# Mutating a nanobody against a HicB family protein

The starting design is a 125-residue nanobody that sits across the strands and a helix of its target, a HicB family toxin-antitoxin protein from Actinomycetes (possibly a single domain of it).

Target sequence: MKTYQVTVTREGNWWMVHIPEIDGLTQARRLGEAPLMAREYIAASVGADLEDVEVDLRIDAVGEVTGIAGRLKAIEEQRARAKELVDRAAAEASSLAKELAEEIPLRDVGAVLGVSYQRVHQLVHS

Starting design: DVQLVESGGGLVNPGGSLRLSCAASGRTFSDNIMGWFRQAPGKEREFVVAIFPNGRTKDAVSLEGRFTISRDNAKNTVYLQINSLRPEDTAVYYCASIDGGGNILLLIRAELDYWGQGTLVTVSS

Predicted starting complex, target first:
Amino acid sequence: MKTYQVTVTREGNWWMVHIPEIDGLTQARRLGEAPLMAREYIAASVGADLEDVEVDLRIDAVGEVTGIAGRLKAIEEQRARAKELVDRAAAEASSLAKELAEEIPLRDVGAVLGVSYQRVHQLVHS
Amino acid sequence: DVQLVESGGGLVNPGGSLRLSCAASGRTFSDNIMGWFRQAPGKEREFVVAIFPNGRTKDAVSLEGRFTISRDNAKNTVYLQINSLRPEDTAVYYCASIDGGGNILLLIRAELDYWGQGTLVTVSS
């Protein structure tokens, strides 16, 4: 099982499929067909069974919209950072909620934290 | 079905140039991938170059950029410009096509069911 890097661009009425490792070039009429077209090209080119070929397909350009793969990666990285910050804040809130719950009723813990009673219950039991 | 007729072959001197033509009949030409092949005496038929509907090309690495494919969709014709001709370029030249959604490796591997008569290019030695 080997994964090949595949770059796709929209050119005219066709999705052009580039496979740099083997200097491969093919095309697909629909974007959803591009992975199979690439895998078929690779399998035949290297003498592998189709089921042993995987592709990591990236879209680089659609008309005048370029740098798509890089922009998508940046978006994914921003979302990952946001998730990490949310998770950290939730862990810190849970720790504080548990400490407060040892001193005051849970309803008052909610007032201190600025969250609902339901949320306090979730934080204390996490 | 598409009928393909090669022409433009002849006798040329080393270092010369020649332009081959491939006339296609049928309305599917503009969506097809078109290719040129050659078969030297005593050798297997080999892939030379292909052109996609959008004008991109894929050529055989060994040809050193001396072979240029182009297409004129209005005339249903594909051309092969051969420059700096050498005696080893002596061969019968063929064109072929496949559907644009088809597997280009049928062209690259010359795994087609039909071949025309081709056009002979002879480079004097």

All structures and binding changes here are computed, and none has been checked by measurement. Numbering is sequential along each chain and follows no antibody scheme.

The binder's CDR2 covers the strands. Phe52 rests on target Met16, Leu25, Thr26 and Gln27, Pro53 meets target Trp14 and Gln27, and Arg56 and Lys58 form salt bridges with target Glu11 and Asp23, respectively. In CDR3, Ile104, Leu105, Ile108 and Arg109 gather around Tyr41 and Ala44 of the target helix, while Asp31 in CDR1 pairs with target Arg29. Each variant mutates the incumbent, the best binder design so far.

## Gly100→Trp

Gly100 in CDR3 hydrogen-bonds through its backbone to target Gln27. Tryptophan here is disfavored by the calculation, and the complex cannot be placed reliably. So close a backbone approach may leave no room for a large ring.

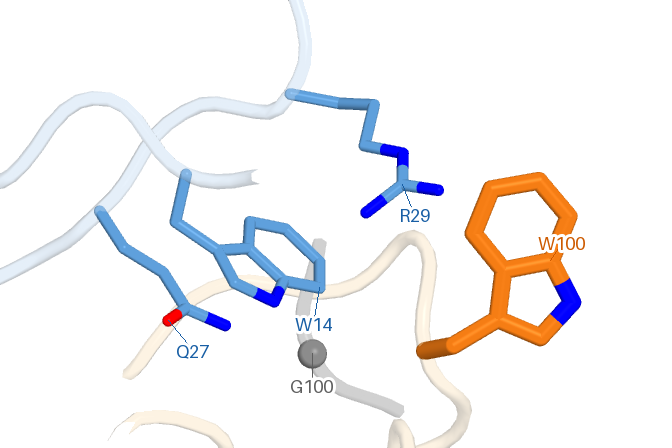
Gly100→Trp near target Trp14, Gln27 and Arg29, with the old side chain in gray, the new in orange and target residues in blue. Dashes in these pictures mark polar contacts in a single prediction; a bond that most other predictions lack is treated as absent in the text.

## Gly100→Asn, Gly101→Leu and Leu105→Asp

Gly100 bonds to target Gln27, Gly101 grazes target Trp14 and Met37, and Leu105 lies against target Tyr41 and Ala44. Together the mutations are predicted to weaken binding greatly, and no dependable pose emerges. A charge on a hydrophobic patch or crowding at the glycines could each be responsible.

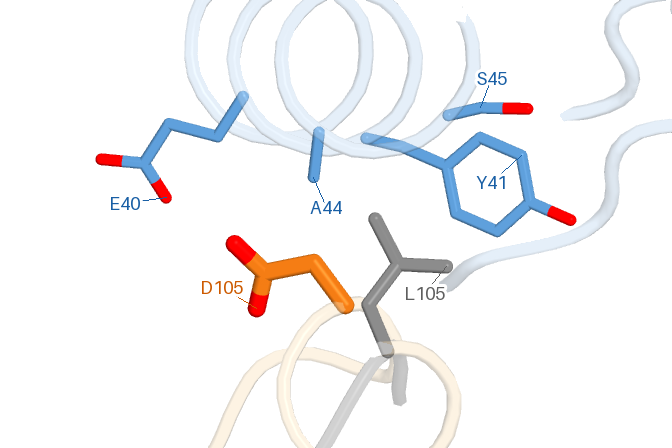
Leu105→Asp with target Glu40, Tyr41, Ala44 and Ser45.

## Asn32→Tyr, Ile33→Met and Asn54→Ala

In CDR1, Asn32 has no steady contact and Ile33 brushes target Gln27. In CDR2, Asn54 hydrogen-bonds to target Glu11 and touches Met16. Predicted binding is essentially unchanged, so the starting design stays. Tyr32 and Met33 add no contacts, Ala54 rests on Glu11 alone, and binder Arg56 leaves target His18. The individual effects could be small or could cancel.

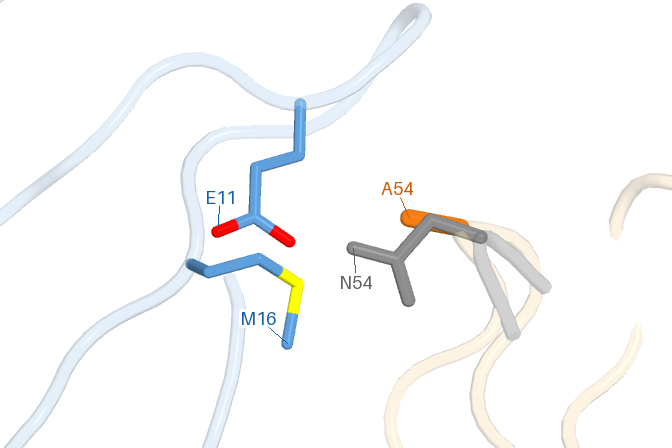
Asn54→Ala with target Glu11 and Met16.

## Gly101→Trp

Gly101 only skims target Trp14 and Met37. The mutation is predicted to weaken binding and leaves the binder's placement uncertain. The loop may need glycine's flexibility, or the gap may be too narrow for an indole.

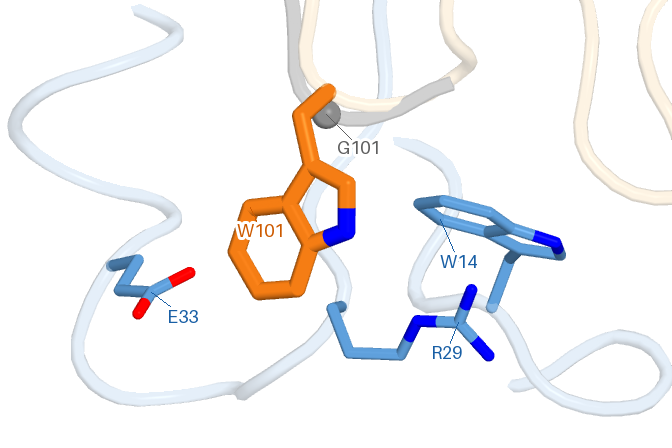
Gly101→Trp with target Trp14, Arg29 and Glu33.

## Phe52→Asn

The Phe52 ring spans target Met16, Leu25, Thr26 and Gln27. The calculation disfavors asparagine and gives no trustworthy pose. A small polar amide probably cannot replace a broad nonpolar face on these strands.

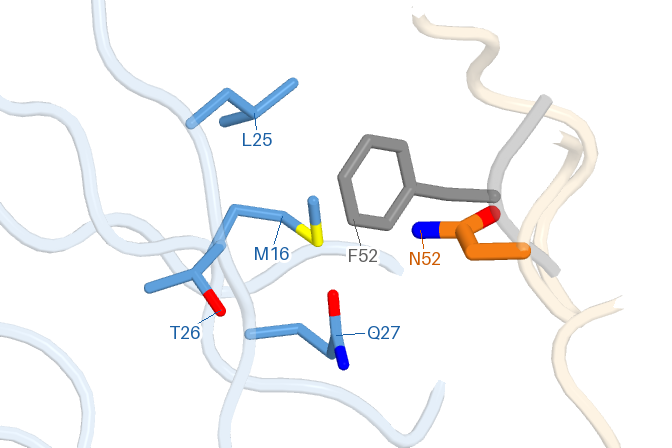
Phe52→Asn with target Met16, Leu25, Thr26 and Gln27.

## Asn54→Ala

Asn54, hydrogen-bonded to target Glu11 and packed against Glu11 and Met16, now changes alone. The variant is favored by the calculation and becomes the incumbent. Ala54 retains only the packing on Glu11, so the contacts do not explain the gain. Perhaps the hydrogen bond did not repay the cost of stripping water from the amide. The two CDR1 mutations apparently offset this benefit earlier.

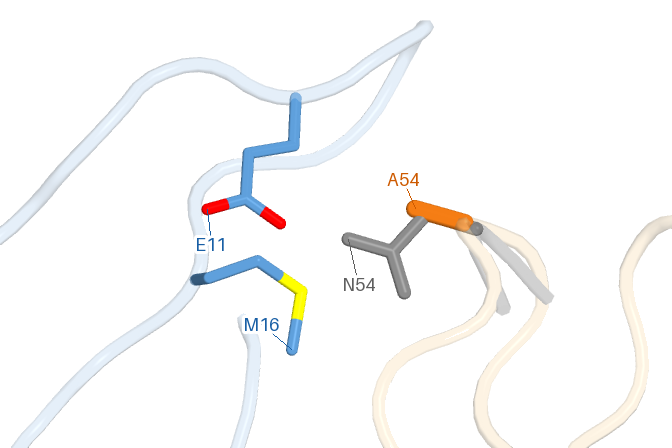
Asn54→Ala beside target Glu11 and Met16.

## Phe52→Gly

This mutation removes the side chain covering target Met16, Leu25, Thor26 and Gln27. It is strongly disfavored, and the modelled complex is unreliable. As with asparagine, the likely cause is lost packing across the strands.

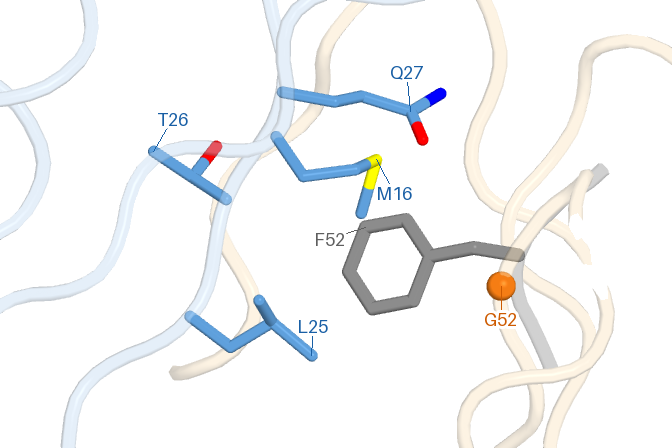
Phe52→Gly with target Met16, Leu25, Thr26 and Gln27.

## Phe52→Tyr, Arg56→Tyr and Ile104→Phe

Phe52 covers the same strand patch, Arg56 lies along target Met16 and salt-bridges to Glu11, and Ile104 touches target Tyr41. The combination is predicted to weaken binding. There is no credible pose to inspect, and although the added hydroxyls and rings may crowd the interface, no single mutation can be blamed.

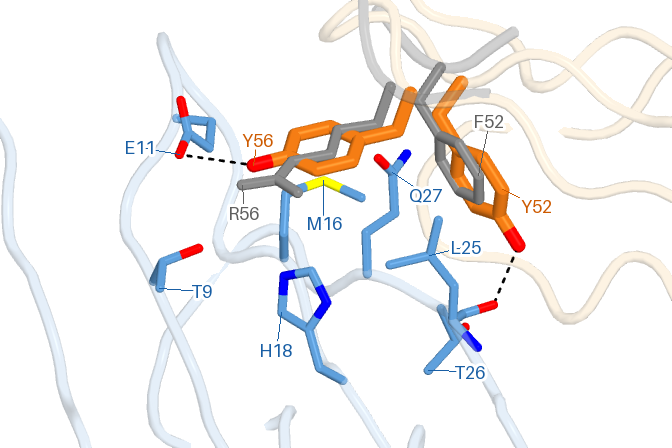
Arg56→Tyr and Phe52→Tyr with target Thr9, Glu11, Met16, His18, Leu25, Thr26 and Gln27.

## Leu105→Ile

Leu105 sits against Tyr41 and Ala44 on the target helix. Its isomer is predicted to strengthen binding greatly and is carried forward with Ala54. Ile105 touches the same two residues, but binder Asn103 gains hydrogen bonds to target Thr26 and the Met37 backbone, and binder Arg56 reaches target Leu25. Branching closer to the backbone may settle CDR3 in a shape that lets Asn103 engage.

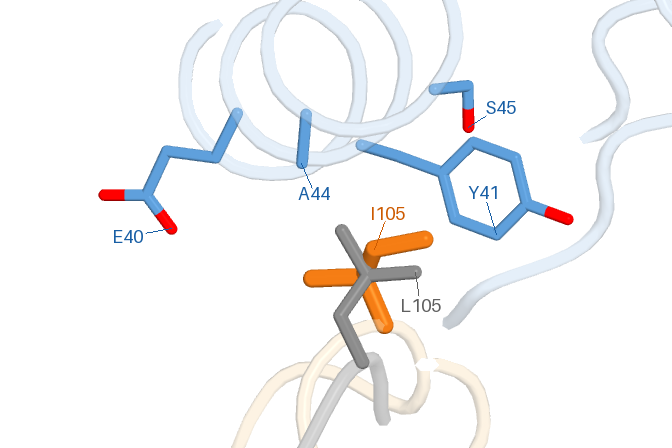
Leu105→Ile with target Glu40, Tyr41, Ala44 and Ser45.

## Ala54→Lys, Thr57→Ile and Ile108→Val

Ala54 rests on target Glu11, Thr57 grazes target Leu25, and Ile108 leans on target Tyr41. The calculation disfavors this variant by a wide margin. Lys54 only brushes target Glu11, Gly12 and Trp14, Ile57 remains marginal, and Val108 loses steady contact. Binder Lys58 and Leu106 gain packing, while Asp31, Pro53 and Ile104 each lose some. This suggests a shifted interface, though its cause is not isolated.

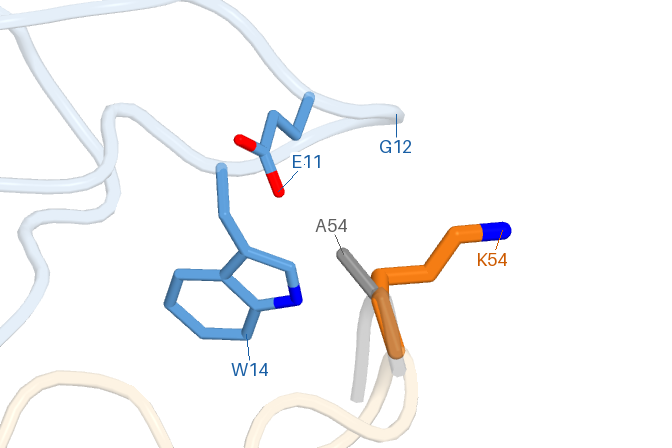
Ala54→Lys with target Glu11, Gly12 and Trp14.

## Ile105→Ser

Ile105 covers target Tyr41 and Ala44. Serine is predicted to weaken binding. It reaches only Tyr41, and binder Arg109 loses its hydrogen bond to the Ala44 backbone. This patch of helix seems to need more nonpolar bulk than serine offers.

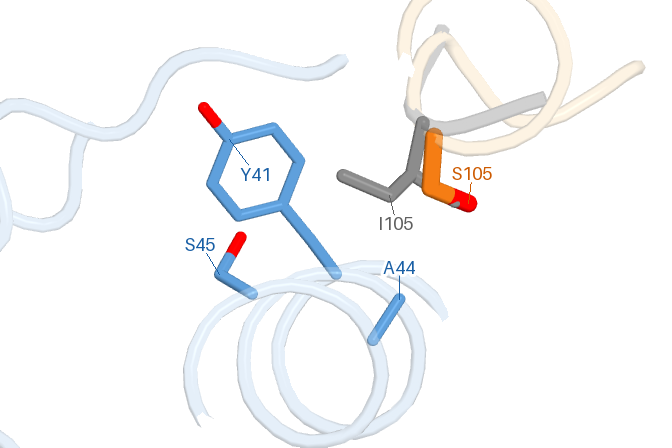
Ile105→Ser with target Tyr41, Ala44 and Ser45.

## Met34→Val, Ala110→Gly and Leu112→Ala

Met34 lies in CDR1, Ala110 and Leu112 lie in CDR3, and none steadily touches the target. The calculation favors the trio, and all three join the incumbent. The smaller replacements make no steady contact either, while binder Arg56 leaves target His18 and Leu25 and binder Ile108 leaves target Tyr41. These contacts cannot account for the gain, which may come from how the loops are supported.

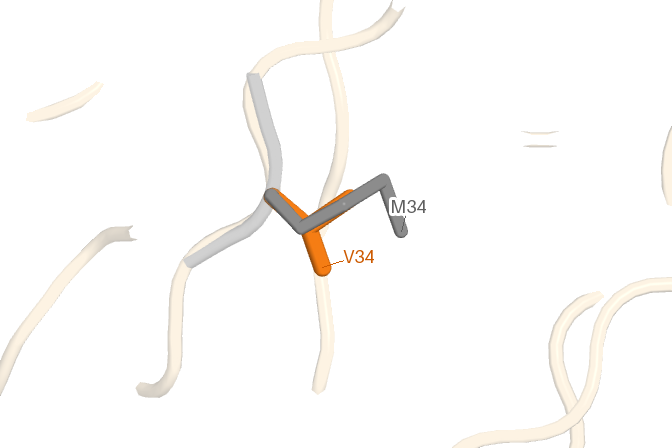
Met34→Val, with no target residue close enough to draw.

## Asn103→Leu

Asn103 hydrogen-bonds to target Thr26, Glu40 and the backbone of Met37, and also packs against Met37. Leucine is predicted to weaken binding sharply. It merely rests on Glu40, and a salt bridge gained between binder Asp31 and target Arg29 does not compensate. Because leucine is similar in size, the missing amide is the likely cause.

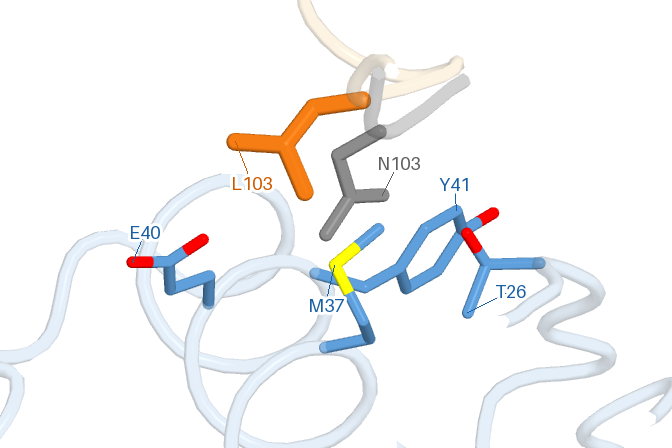
Asn103→Leu with target Thr26, Met37, Glu40 and Tyr41.

## Asn103→Ser

The amide linking target Thr26, Met37 and Glu40 gives way to a hydroxyl. The variant is heavily disfavored by the calculation. Ser103 holds no steady contact, and binder Ile33 loses its packing on target Gln27. Polarity alone appears insufficient, as serine is probably too short to bridge strand and helix.

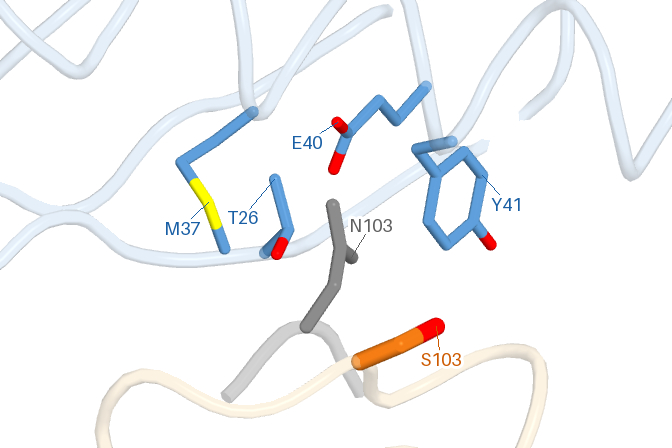
Asn103→Ser with target Thr26, Met37, Glu40 and Tyr41.

## Val34→Met, Arg56→Ser and Ile105→Leu

Val34 has no steady contact, Arg56 pairs with target Glu11 and lies on Met16, and Ile105 covers target Tyr41 and Ala44. Predicted binding is much weaker. Ser56 makes just a hydrogen bond to Glu11, and Leu105 adds target Ser45. Binder Asn103, Asp99 and Ile33 lose their links to target Thr26, Arg29 and Gln27, respectively. This fits the idea that Ile105 positions Asn103, but any of the mutations may contribute.

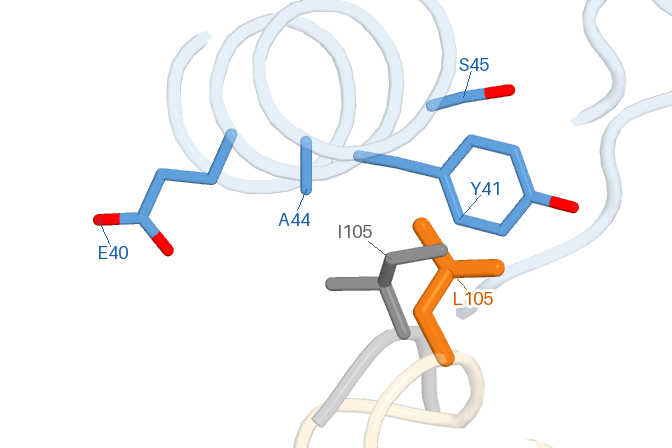
Ile105→Leu with target Glu40, Tyr41, Ala44 and Ser45.

## Gly102→Ala

Gly102 makes glancing contact with target Met37. The calculation is about indifferent to alanine, and glycine stays. Ala102 touches Met37 just as lightly, while binder Ile33 slips off target Gln27. A methyl group seems to fit without adding anything useful.

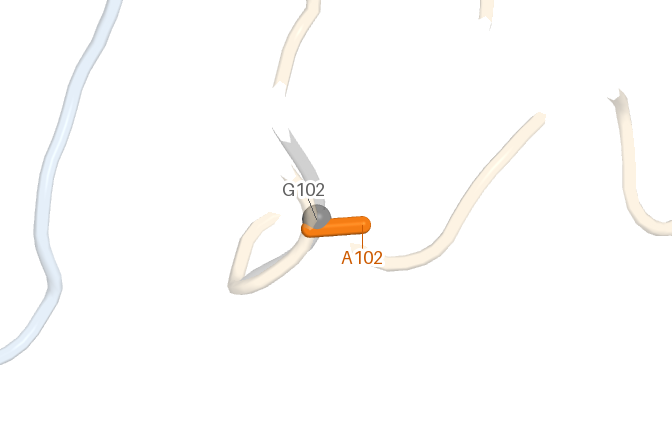
Gly102→Ala, with no target residue near enough to be shown.

## Arg56→Phe

Arg56 packs against target Glu11 and Met16 and forms a salt bridge with Glu11. Phenylalanine leaves predicted binding about level and is not adopted. The ring contacts both residues and adds target Leu25, while binder Ala54 loses Glu11. Broader packing may make up for the lost charge pair.

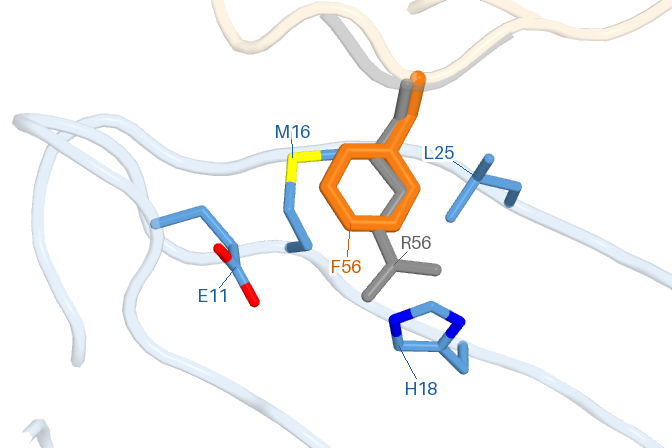
Arg56→Phe with target Glu11, Met16, His18 and Leu25.

## Arg109→Tyr

Arg109 rests against target Ala44. Tyrosine is neither favored nor disfavored to any clear degree, so the incumbent stands. Tyr109 hydrogen-bonds to the Ala44 backbone, and binder Arg56 regains target Leu25. The positive charge at position 109 appears dispensable.

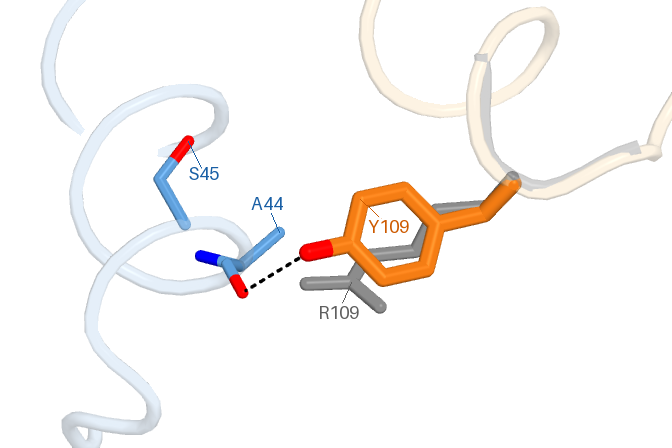
Arg109→Tyr with target Ala44 and Ser45.

## The final design

The best design overall carries Met34→Val, Asn54→Ala, Leu105→Ile, Ala110→Gly and Leu112→Ala. The calculation strongly favors it over the start and models its interface with confidence.

Final design: DVQLVESGGGLVNPGGSLRLSCAASGRTFSDNIVGWFRQAPGKEREFVVAIFPAGRTKDAVSLEGRFTISRDNAKNTVYLQINSLRPEDTAVYYCASIDGGGNIILLIRGEADYWGQGTLVTVSS

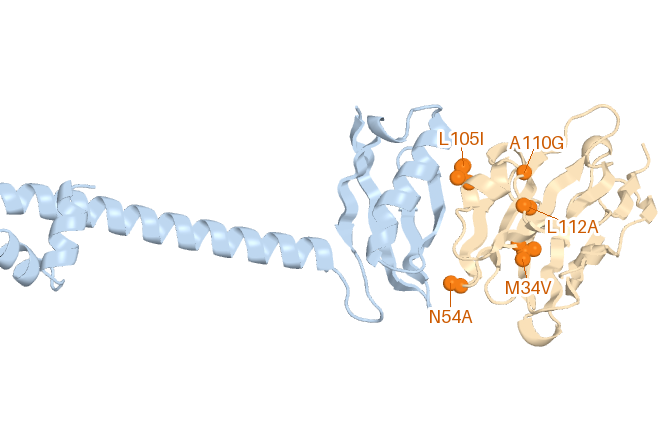
The whole final complex, with the target in pale blue, the binder in pale orange and side chains that differ from the start as orange spheres.

## What this target wants from a binder

On the strands, the predictions favor a broad nonpolar ring at binder position 52, with phenylalanine covering target Met16, Leu25, Thr26 and Gln27. Nearby, alanine is preferred to asparagine at 54, and either arginine or phenylalanine serves at 56. Binder Pro53 packs against target Trp14 and Gln27, and binder Lys58 and Asp99 pair with target Asp23 and Arg29, though no variant tests these three.

On the helix, they favor isoleucine at binder position 105 against target Tyr41 and Ala44, alongside binder Ile104. Position 103 calls for asparagine, whose amide ties target Thr26 to Met37 and Glu40. Alanine at 102 and tyrosine at 109 are tolerated, and smaller residues at 34, 110 and 112 are favored as a set.

The predictions argue against tryptophan at binder positions 100 and 101, stripping the ring from 52, a small polar residue at 105, and trading the amide at 103 for a nonpolar or shorter side chain.